Designing a minibinder against a Salinibacter ruber nuclease

A helix, the strands beside it and a loop near the C terminus form the surface this 67-residue binder covers. They belong to the nuclease of a putative toxin-antitoxin system from Salinibacter ruber. All structures and outcomes here are computed, and none is measured.

Target sequence: MPVFLVDENLPHQLVQRAREHGHEARWVRDLMPGASDRKILSELLRSGEHLVTRDKRFANTVFARIGMEEALSGVVLIREERMRQIRAVWRRYVGREEYPDQSLVVLESQQTRIRRFPSDEDND

Starting binder: DAARERLRRALRAIRRDPEAKAAFFAKLDEFIKNPKKPVSFSFRGVTVVLKAAKDAKDDDDFEFYVQ

Computed backbone of the complex, before any changes:
């Protein structure tokens, strides 16, 4: 059951929705207001939390770093811009029974894409 | 798949050398800033290349391979 760290560019409501599904979740603004990307990355590597962000470049950076560090963390990239779609794709995701580590999960209205980091245990 | 196994071994070797890992992350940062240009990183005679995935919609995906 992952803990989510929701980036400042996403609404706090996502935290509450995750909590309603039994997840622990934190909002970056509450925990580390104004934190740099580097500080957020350090926290993810320390805590094993899963980042939730709309920033494509940051998501890719975190994905590669958690993979190379072999952290049991993950990244969720929301590709929607309108609040209704953001909430819908998030609700769909937090209702899952299983969540991938060392992966980039891309949430879009029509699909959820999962890209796994190449690792010793990669079996595809 | 021999190619995937070579990739995994190369990444593991880089990961276990702190200076190589730091240099690899610098190359990764360079690639992320300009994903249309592949970058490469060589370590102990093995070259790992980062490039955009063929099926990527945008610059969302990239792939690693051993040259």
């Amino acid at each position: 059951m992952p803990v989510f760290l929701v980036d400042e560019n996403l609404p706090h409501q996502l935290v509450q929705r995750a909590r309603e599904h039994g997840h622990e979740a934190r909002w970056v603004r509450d925990l580390m207001p104004g934190a740099s990307d580097r500080k957020i990355l350090s926290e993810l590597l320390r805590s094993g939390e899963h980042l939730v962000t709309r920033d494509k470049r940051f998501a890719n950076t975190v994905f590669a770093r958690i993979g190379m560090e072999e952290a049991l963390s993950g990244v969720v990239l929301i590709r929607e811009e309108r609040m209704r779609q953001i909430r819908a794709v998030w609700r769909r995701y937090v209702g899952r029974e299983e969540y991938p580590d060392q992966s980039l999960v891309v949430l879009e209205s029509q699909q959820t894409r999962i890209r796994r980091f190449p690792s010793d245990e990669d079996n595809d | 798949d021999a190619a995937r196994e070579r990739l995994r071994r190369a990444l593991r070797a880089i990961r276990r050398d702190p200076e190589a890992k730091a240099a690899f992350f610098a190359k990764l940062d360079e690639f992320i800033k300009n994903p249309k240009k592949p970058v490469s990183f060589s370590f102990r005679g093995v070259t790992v290349v980062l490039k955009a995935a063929k099926d990527a919609k945008d610059d969302d995906d990239f792939e690693f391979y051993v040259q």

Each candidate is built on, and compared with, the best design so far, called the parent sequence. Mutated residues are always the binder's, and the residues they touch are the target's.

What does R8N+R15Y+F62E do? Arg8 lies against the target's Ser119, Arg15 against Met68 and Glu70, and Phe62 against Asn60 and Phe63. The candidate ranks far worse. It cannot be placed reliably, so no contacts explain the loss, though a charge may suit Phe62's site poorly.

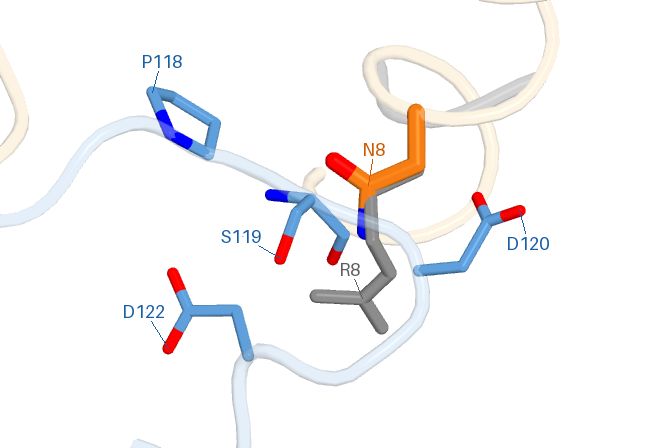
R8N overlaid on the parent's pose, with the old side chain gray, the new one orange, and target Pro118, Ser119 and Asp120 blue. Throughout, dashed lines are the polar contacts of just the one model drawn; the description keeps to bonds found in a majority of the models.

How does L11F+F25Y+D61W+F64W fare? Leu11 and Phe25 both touch target Met68, Asp61 pairs with Arg113, and Phe64 rests on Phe117. Computed binding goes up, and this becomes the parent sequence. Phe11 keeps leucine's partners, Tyr25 adds a hydrogen bond to Glu69, and Trp61 only grazes Asn60. Trp64 spreads over Phe63, Ala64, Phe117 and Pro118, hydrogen bonding to the proline's backbone. Broader aromatic packing probably helps, but no mutation is tested alone.

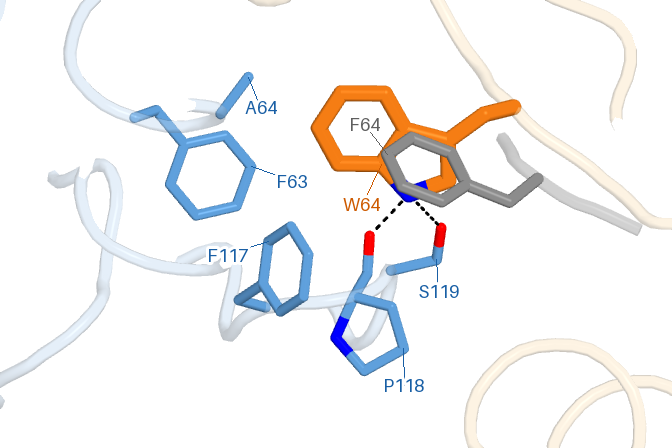
F64W among target Phe63, Ala64, Phe117 and Pro118.

What comes of R15K+I32V+F62I? Arg15 meets target Met68 and Glu70, Ile32 meets Arg57 and Thr61, and Phe62 meets Asn60 and Arg115. The candidate ranks better, and all three mutations carry forward. Lys15 keeps the Glu70 salt bridge, Ile62 keeps the backbone hydrogen bond to Arg115, and Val32 loosens its contacts. None of this clearly explains the gain.

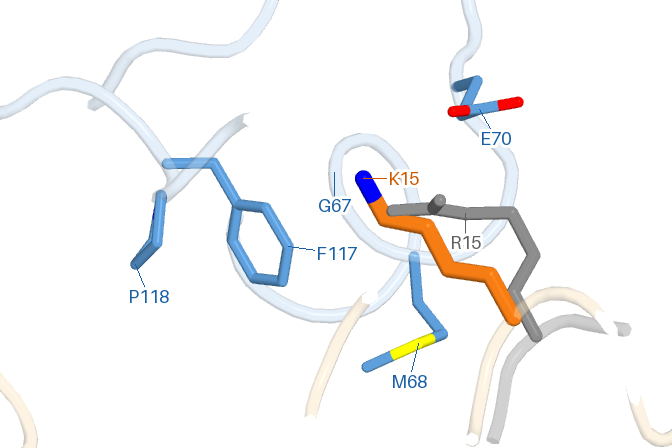
R15K beside target Met68 and Glu70.

What about D29Y+V32M+W64V? Asp29 pairs with target Arg65, Val32 brushes Arg57 and Thr61, and Trp64 covers the patch around Phe63 and Phe117. Computed binding goes down sharply. Tyr29 hydrogen bonds to Arg65 and Met32 reaches Asn60, but Val64 makes no lasting contact, probably being too short to span the patch.

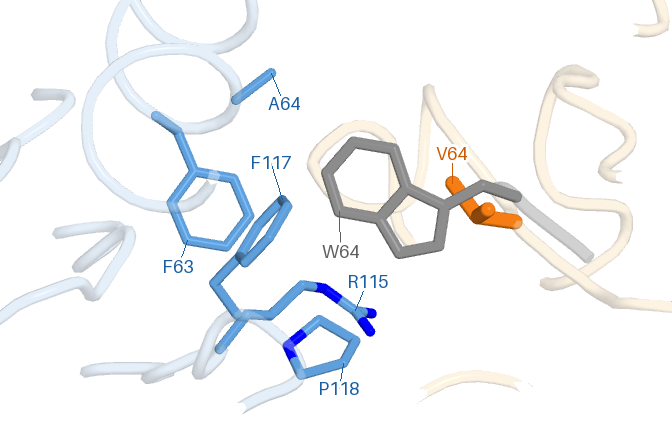
W64V facing target Phe63, Phe117 and Pro118.

Where does R8P+F11I+F24I+K57Q land? Arg8 touches target Ser119 and Asp122, both phenylalanines press on Met68, and Lys57 grazes Arg79. It ranks far worse. No dependable complex emerges; proline may disturb the first helix, and the isoleucines may cover Met68 poorly.

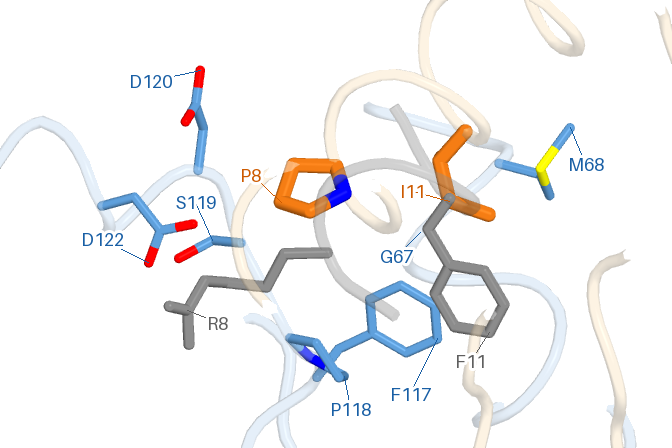
R8P+F11I near target Met68, Phe117 and Ser119.

What happens with K15H+Y25I+L28I? Lys15 pairs with target Glu70, Tyr25 hydrogen bonds to Glu69, and Leu28 sits on Ala64. Computed binding drops steeply. The binder's placement is uncertain, so the loss of partners for the glutamates is only a possible cause.

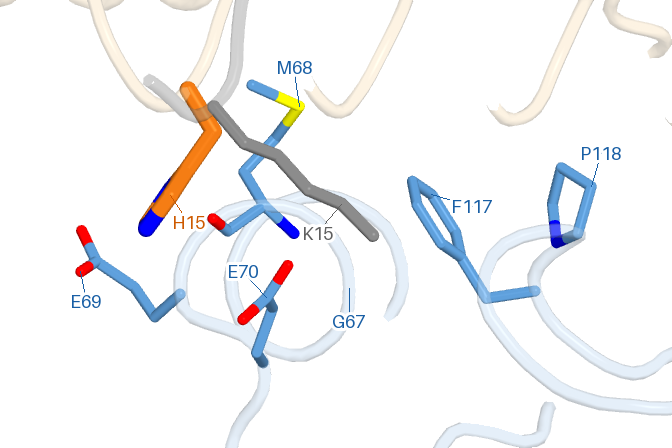
K15H beside target Met68, Glu69 and Glu70.

How does K27L+K57F+W61D+W64Y compare? Lys27 has no lasting contact, Lys57 skims target Arg79, Trp61 lies across Leu104, Val106, Arg113 and Arg115, and Trp64 fills the Phe63 patch. The candidate ranks far worse. Asp61 pairs with Arg113 and Arg115, Tyr64 keeps only Phe117 and Pro118, and the binder shifts, breaking its Arg12 salt bridge to Asp120. Reduced nonpolar coverage is a plausible cause.

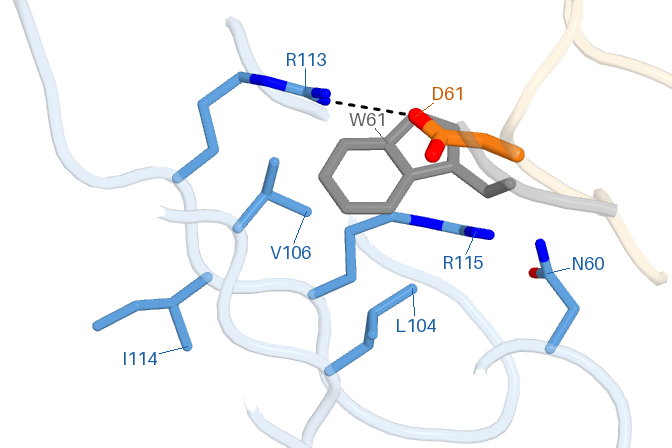
W61D by target Leu104, Val106, Arg113 and Arg115.

What follows from L28Y+D60Q+W64L? Leu28 touches target Ala64, Asp60 pairs with Lys56, and Trp64 stretches from Phe63 to Pro118. Computed binding goes down a long way. Tyr28 gains a hydrogen bond to Asn60's backbone, but Gln60 loses the salt bridge and Leu64 reaches only Phe117 and Pro118, losses that seem to outweigh it.

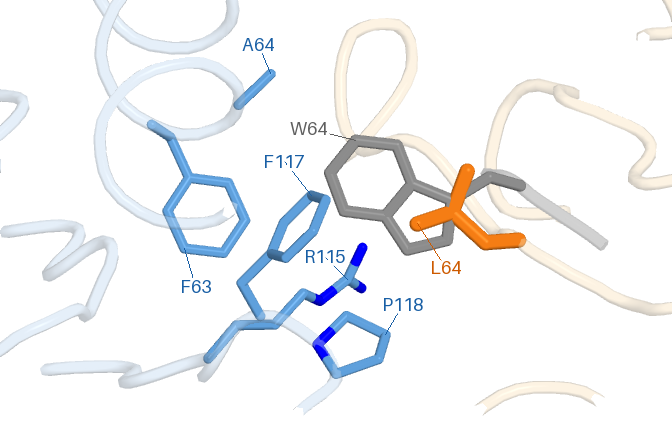
W64L with target Phe63, Ala64, Phe117 and Pro118.

What is the effect of K15R+Y25N+V32I+I62F? Tyr25 lies along target Arg65, Met68 and Glu69, while Lys15 meets Glu70, Val32 brushes Thr61 and Ile62 touches Asn60. This ranks far worse. Asn25 retains only Arg65. The other mutations restore an earlier, lower-ranked parent sequence, so they probably share the blame with the missing ring.

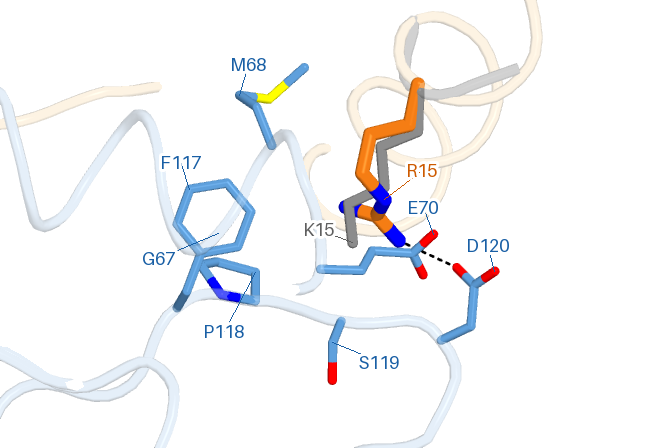
K15R near target Met68, Glu70 and Asp120.

How does R12S+D58K+D60E turn out? Arg12 pairs with target Asp120, Asp58 makes a backbone hydrogen bond to Arg113, and Asp60 pairs with Lys56. Computed binding is about unchanged, and the parent sequence stays. Ser12 hydrogen bonds to Asp120, Lys58 loses contact, and Glu60 switches to Arg115, suggesting these polar contacts can be traded.

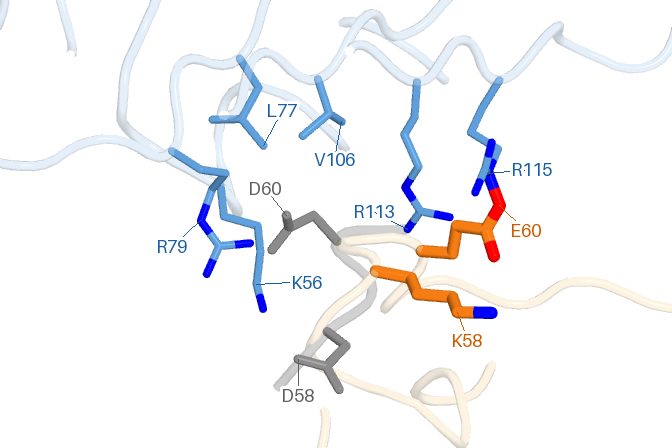
D58K+D60E near target Lys56, Arg113 and Arg115.

What does R8Y+F24W+D60Y+W64Q bring? Arg8 touches target Ser119, Phe24 touches Met68, Asp60 pairs with Lys56, and Trp64 covers the Phe63 patch. The candidate ranks far worse. Tyr8 moves to Phe117 and Trp24 stays on Met68, but Tyr60 and Gln64 make only glancing contact. Polar glutamine likely suits that greasy patch poorly.

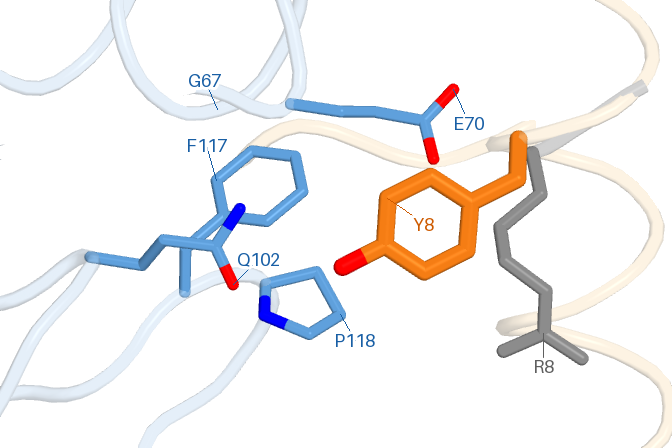
R8Y near target Phe117 and Pro118, with the old binder overlaid on the new pose.

And F11L+K15L+Y25F+W61D? Phe11, Lys15 and Tyr25 surround target Met68, the latter two also engaging Glu70 and Glu69, while Trp61 covers Leu104 and Val106. Computed binding goes down heavily. With no trustworthy arrangement to inspect, weaker pairing with the glutamates remains a guess.

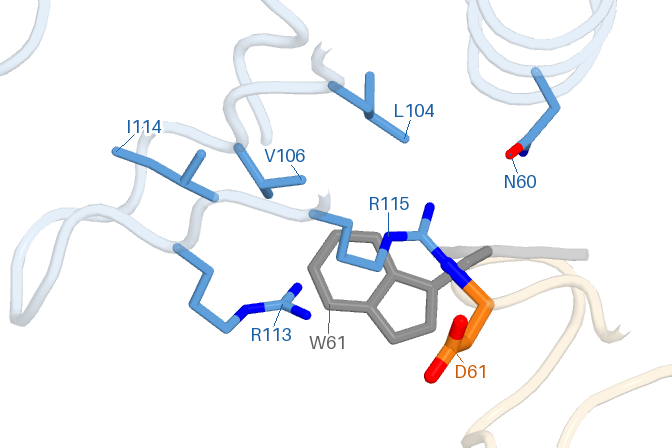
W61D opposite target Leu104, Val106 and Arg113.

Where does K21L+F24V+P35R+D60Y rank? Lys21 pairs with target Glu69, Phe24 rests on Met68, Pro35 skims Arg57, and Asp60 pairs with Lys56. It ranks far worse than the parent sequence. Its position is unresolved, though lost salt bridges and thinner packing on Met68 could both contribute.

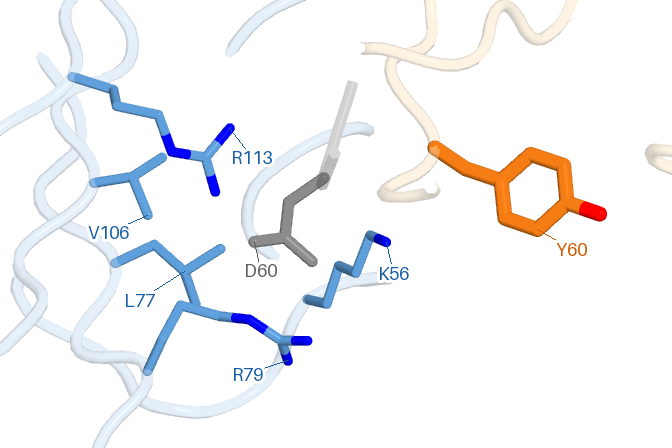
D60Y near target Lys56, Leu77 and Arg79.

What results from Y25V+A56S+D58N+I62M? Tyr25 spans target Arg65, Met68 and Glu69, Ala56 has no regular partner, and Asp58 and Ile62 make backbone hydrogen bonds to Arg113 and Arg115, respectively. Computed binding falls sharply. Met62 keeps isoleucine's contacts, but Asn58 disengages and Val25 holds only Arg65, again suggesting that a ring matters at position 25.

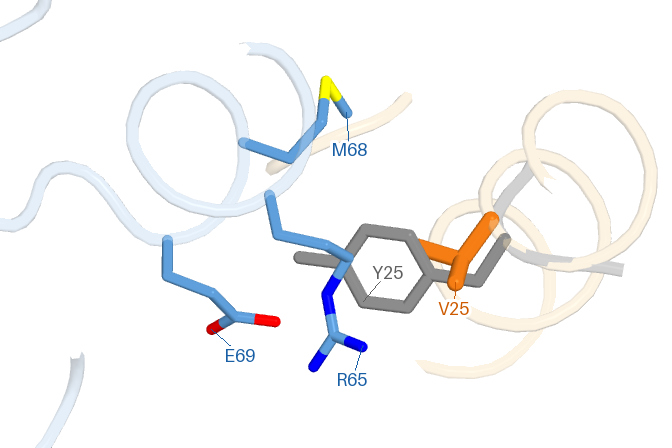
Y25V beside target Arg65, Met68 and Glu69.

How about K15R+L28T+W61D+W64F? Lys15 meets target Glu70, Leu28 meets Ala64, and the tryptophans cover the Leu104 and Phe63 patches. The candidate ranks about level and is not kept. Arg15 adds a hydrogen bond to Met68's backbone, Thr28 stays on Ala64, Asp61 pairs with Arg113 and Arg115, and Phe64 touches Phe63 and Phe117. New polar contacts may offset the reduced packing.

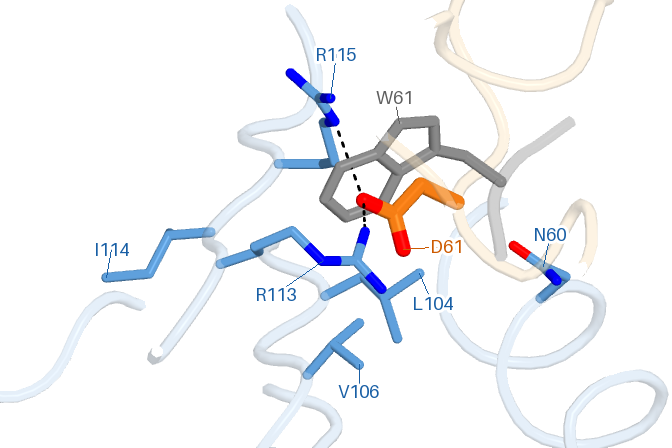
W61D alongside target Val106, Arg113 and Arg115.

What does K15R+W61D+I62F+W64F give? Lys15 and the tryptophans start from those same contacts, and Ile62 lies on target Asn60. Computed binding goes down. Asp61 now forms a salt bridge only with Arg113, and Phe62 touches Phe63 while Phe64 does not. Compensation may be less complete than in the previous candidate.

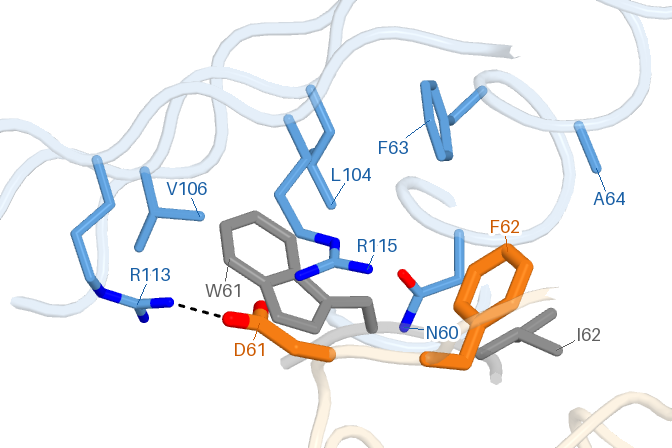
W61D+I62F with target Asn60, Phe63, Arg113 and Arg115.

How does D1L+F11M+V32S perform? Asp1 has no stable contact, Phe11 bridges target Met68, Phe117 and Pro118, and Val32 grazes Arg57 and Thr61. It ranks far worse. Ser32 hydrogen bonds to Thr61, but Met11 keeps only Met68, so losing the bridge to the target's loop may be costly.

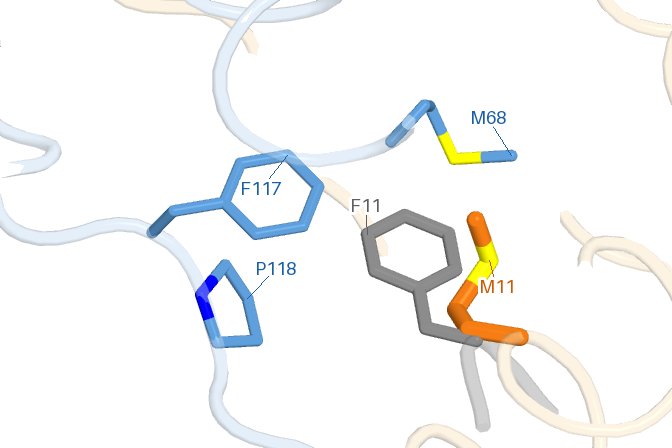
F11M among target Met68, Phe117 and Pro118.

What changes with Y25F+D59E+W61D? Tyr25 hydrogen bonds to target Glu69, Asp59 skims Arg113, and Trp61 covers Leu104, Val106 and the nearby arginines. The candidate ranks worse. Phe25 keeps the packing without the hydrogen bond, Glu59 loses touch, and Asp61 holds only Arg113. The missing hydroxyl, the missing indole or both could be responsible.

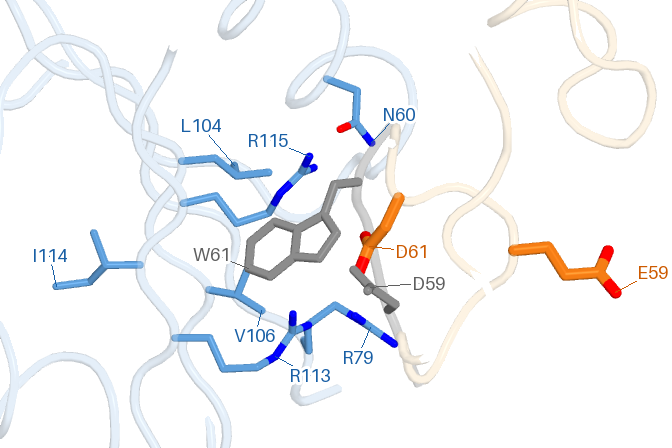
D59E+W61D near target Arg79, Leu104 and Arg113.

What does D29Y+D60N+W61L do? Asp29 pairs with target Arg65, Asp60 pairs with Lys56, and Trp61 lies over the strands around Leu104. Computed binding goes up, and the mutations are kept. Tyr29 rests on Thr61 and hydrogen bonds to Arg65, the binder's Asn60 keeps a backbone hydrogen bond to the target's Asn60, and Leu61 contacts Lys56, Leu104 and Arg115. The binder's Glu63 also gains a salt bridge to Arg115. A better overall fit seems likely, though no single mutation can be credited.

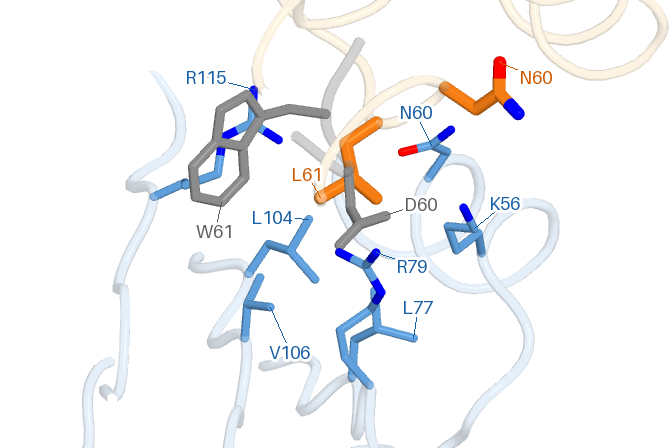
D60N+W61L by target Lys56, Asn60, Leu104 and Arg115.

That candidate is the best overall, ranking far better than the start with a confidently predicted interface. It carries L11F+R15K+F25Y+D29Y+I32V+D60N+D61L+F62I+F64W.

Final binder: DAARERLRRAFRAIKRDPEAKAAFYAKLYEFVKNPKKPVSFSFRGVTVVLKAAKDAKDDNLIEWYVQ

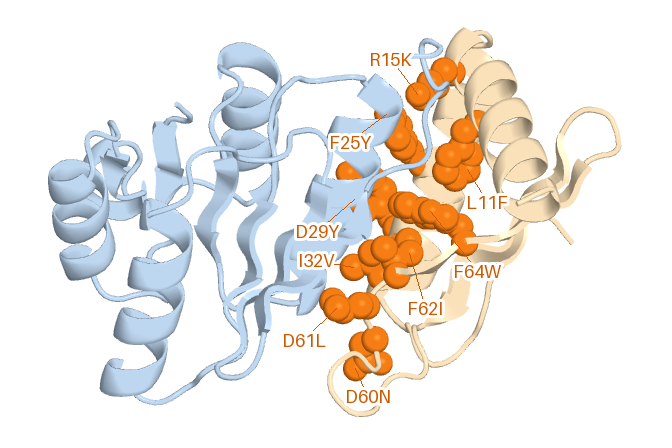
The final complex, with the target pale blue, the binder pale orange, and side chains that differ from the start as orange spheres.

What does this target want from a binder? Because mutations always come in groups, the answer is inferred. The predictions favor aromatic rings around target Met68, supplied by the binder's Phe11, Phe24 and Tyr25, with the tyrosine also bonding to Glu69 and a lysine or arginine at position 15 pairing with Glu70. They favor tryptophan at binder position 64, spanning target Phe63, Ala64, Phe117 and Pro118, although phenylalanine holds level in one combination. Leucine at 61 and isoleucine at 62 add nonpolar packing, while the polar contacts at binder positions 12, 58 and 60 appear more adaptable.

The predictions disfavor candidates with valine, leucine, glutamine or tyrosine at binder position 64, those lacking a ring at 24 or 25, and those giving up Phe11 or the positive charge at 15. Candidates that return to aspartate at 61 usually rank worse, even when it forms a salt bridge with the target.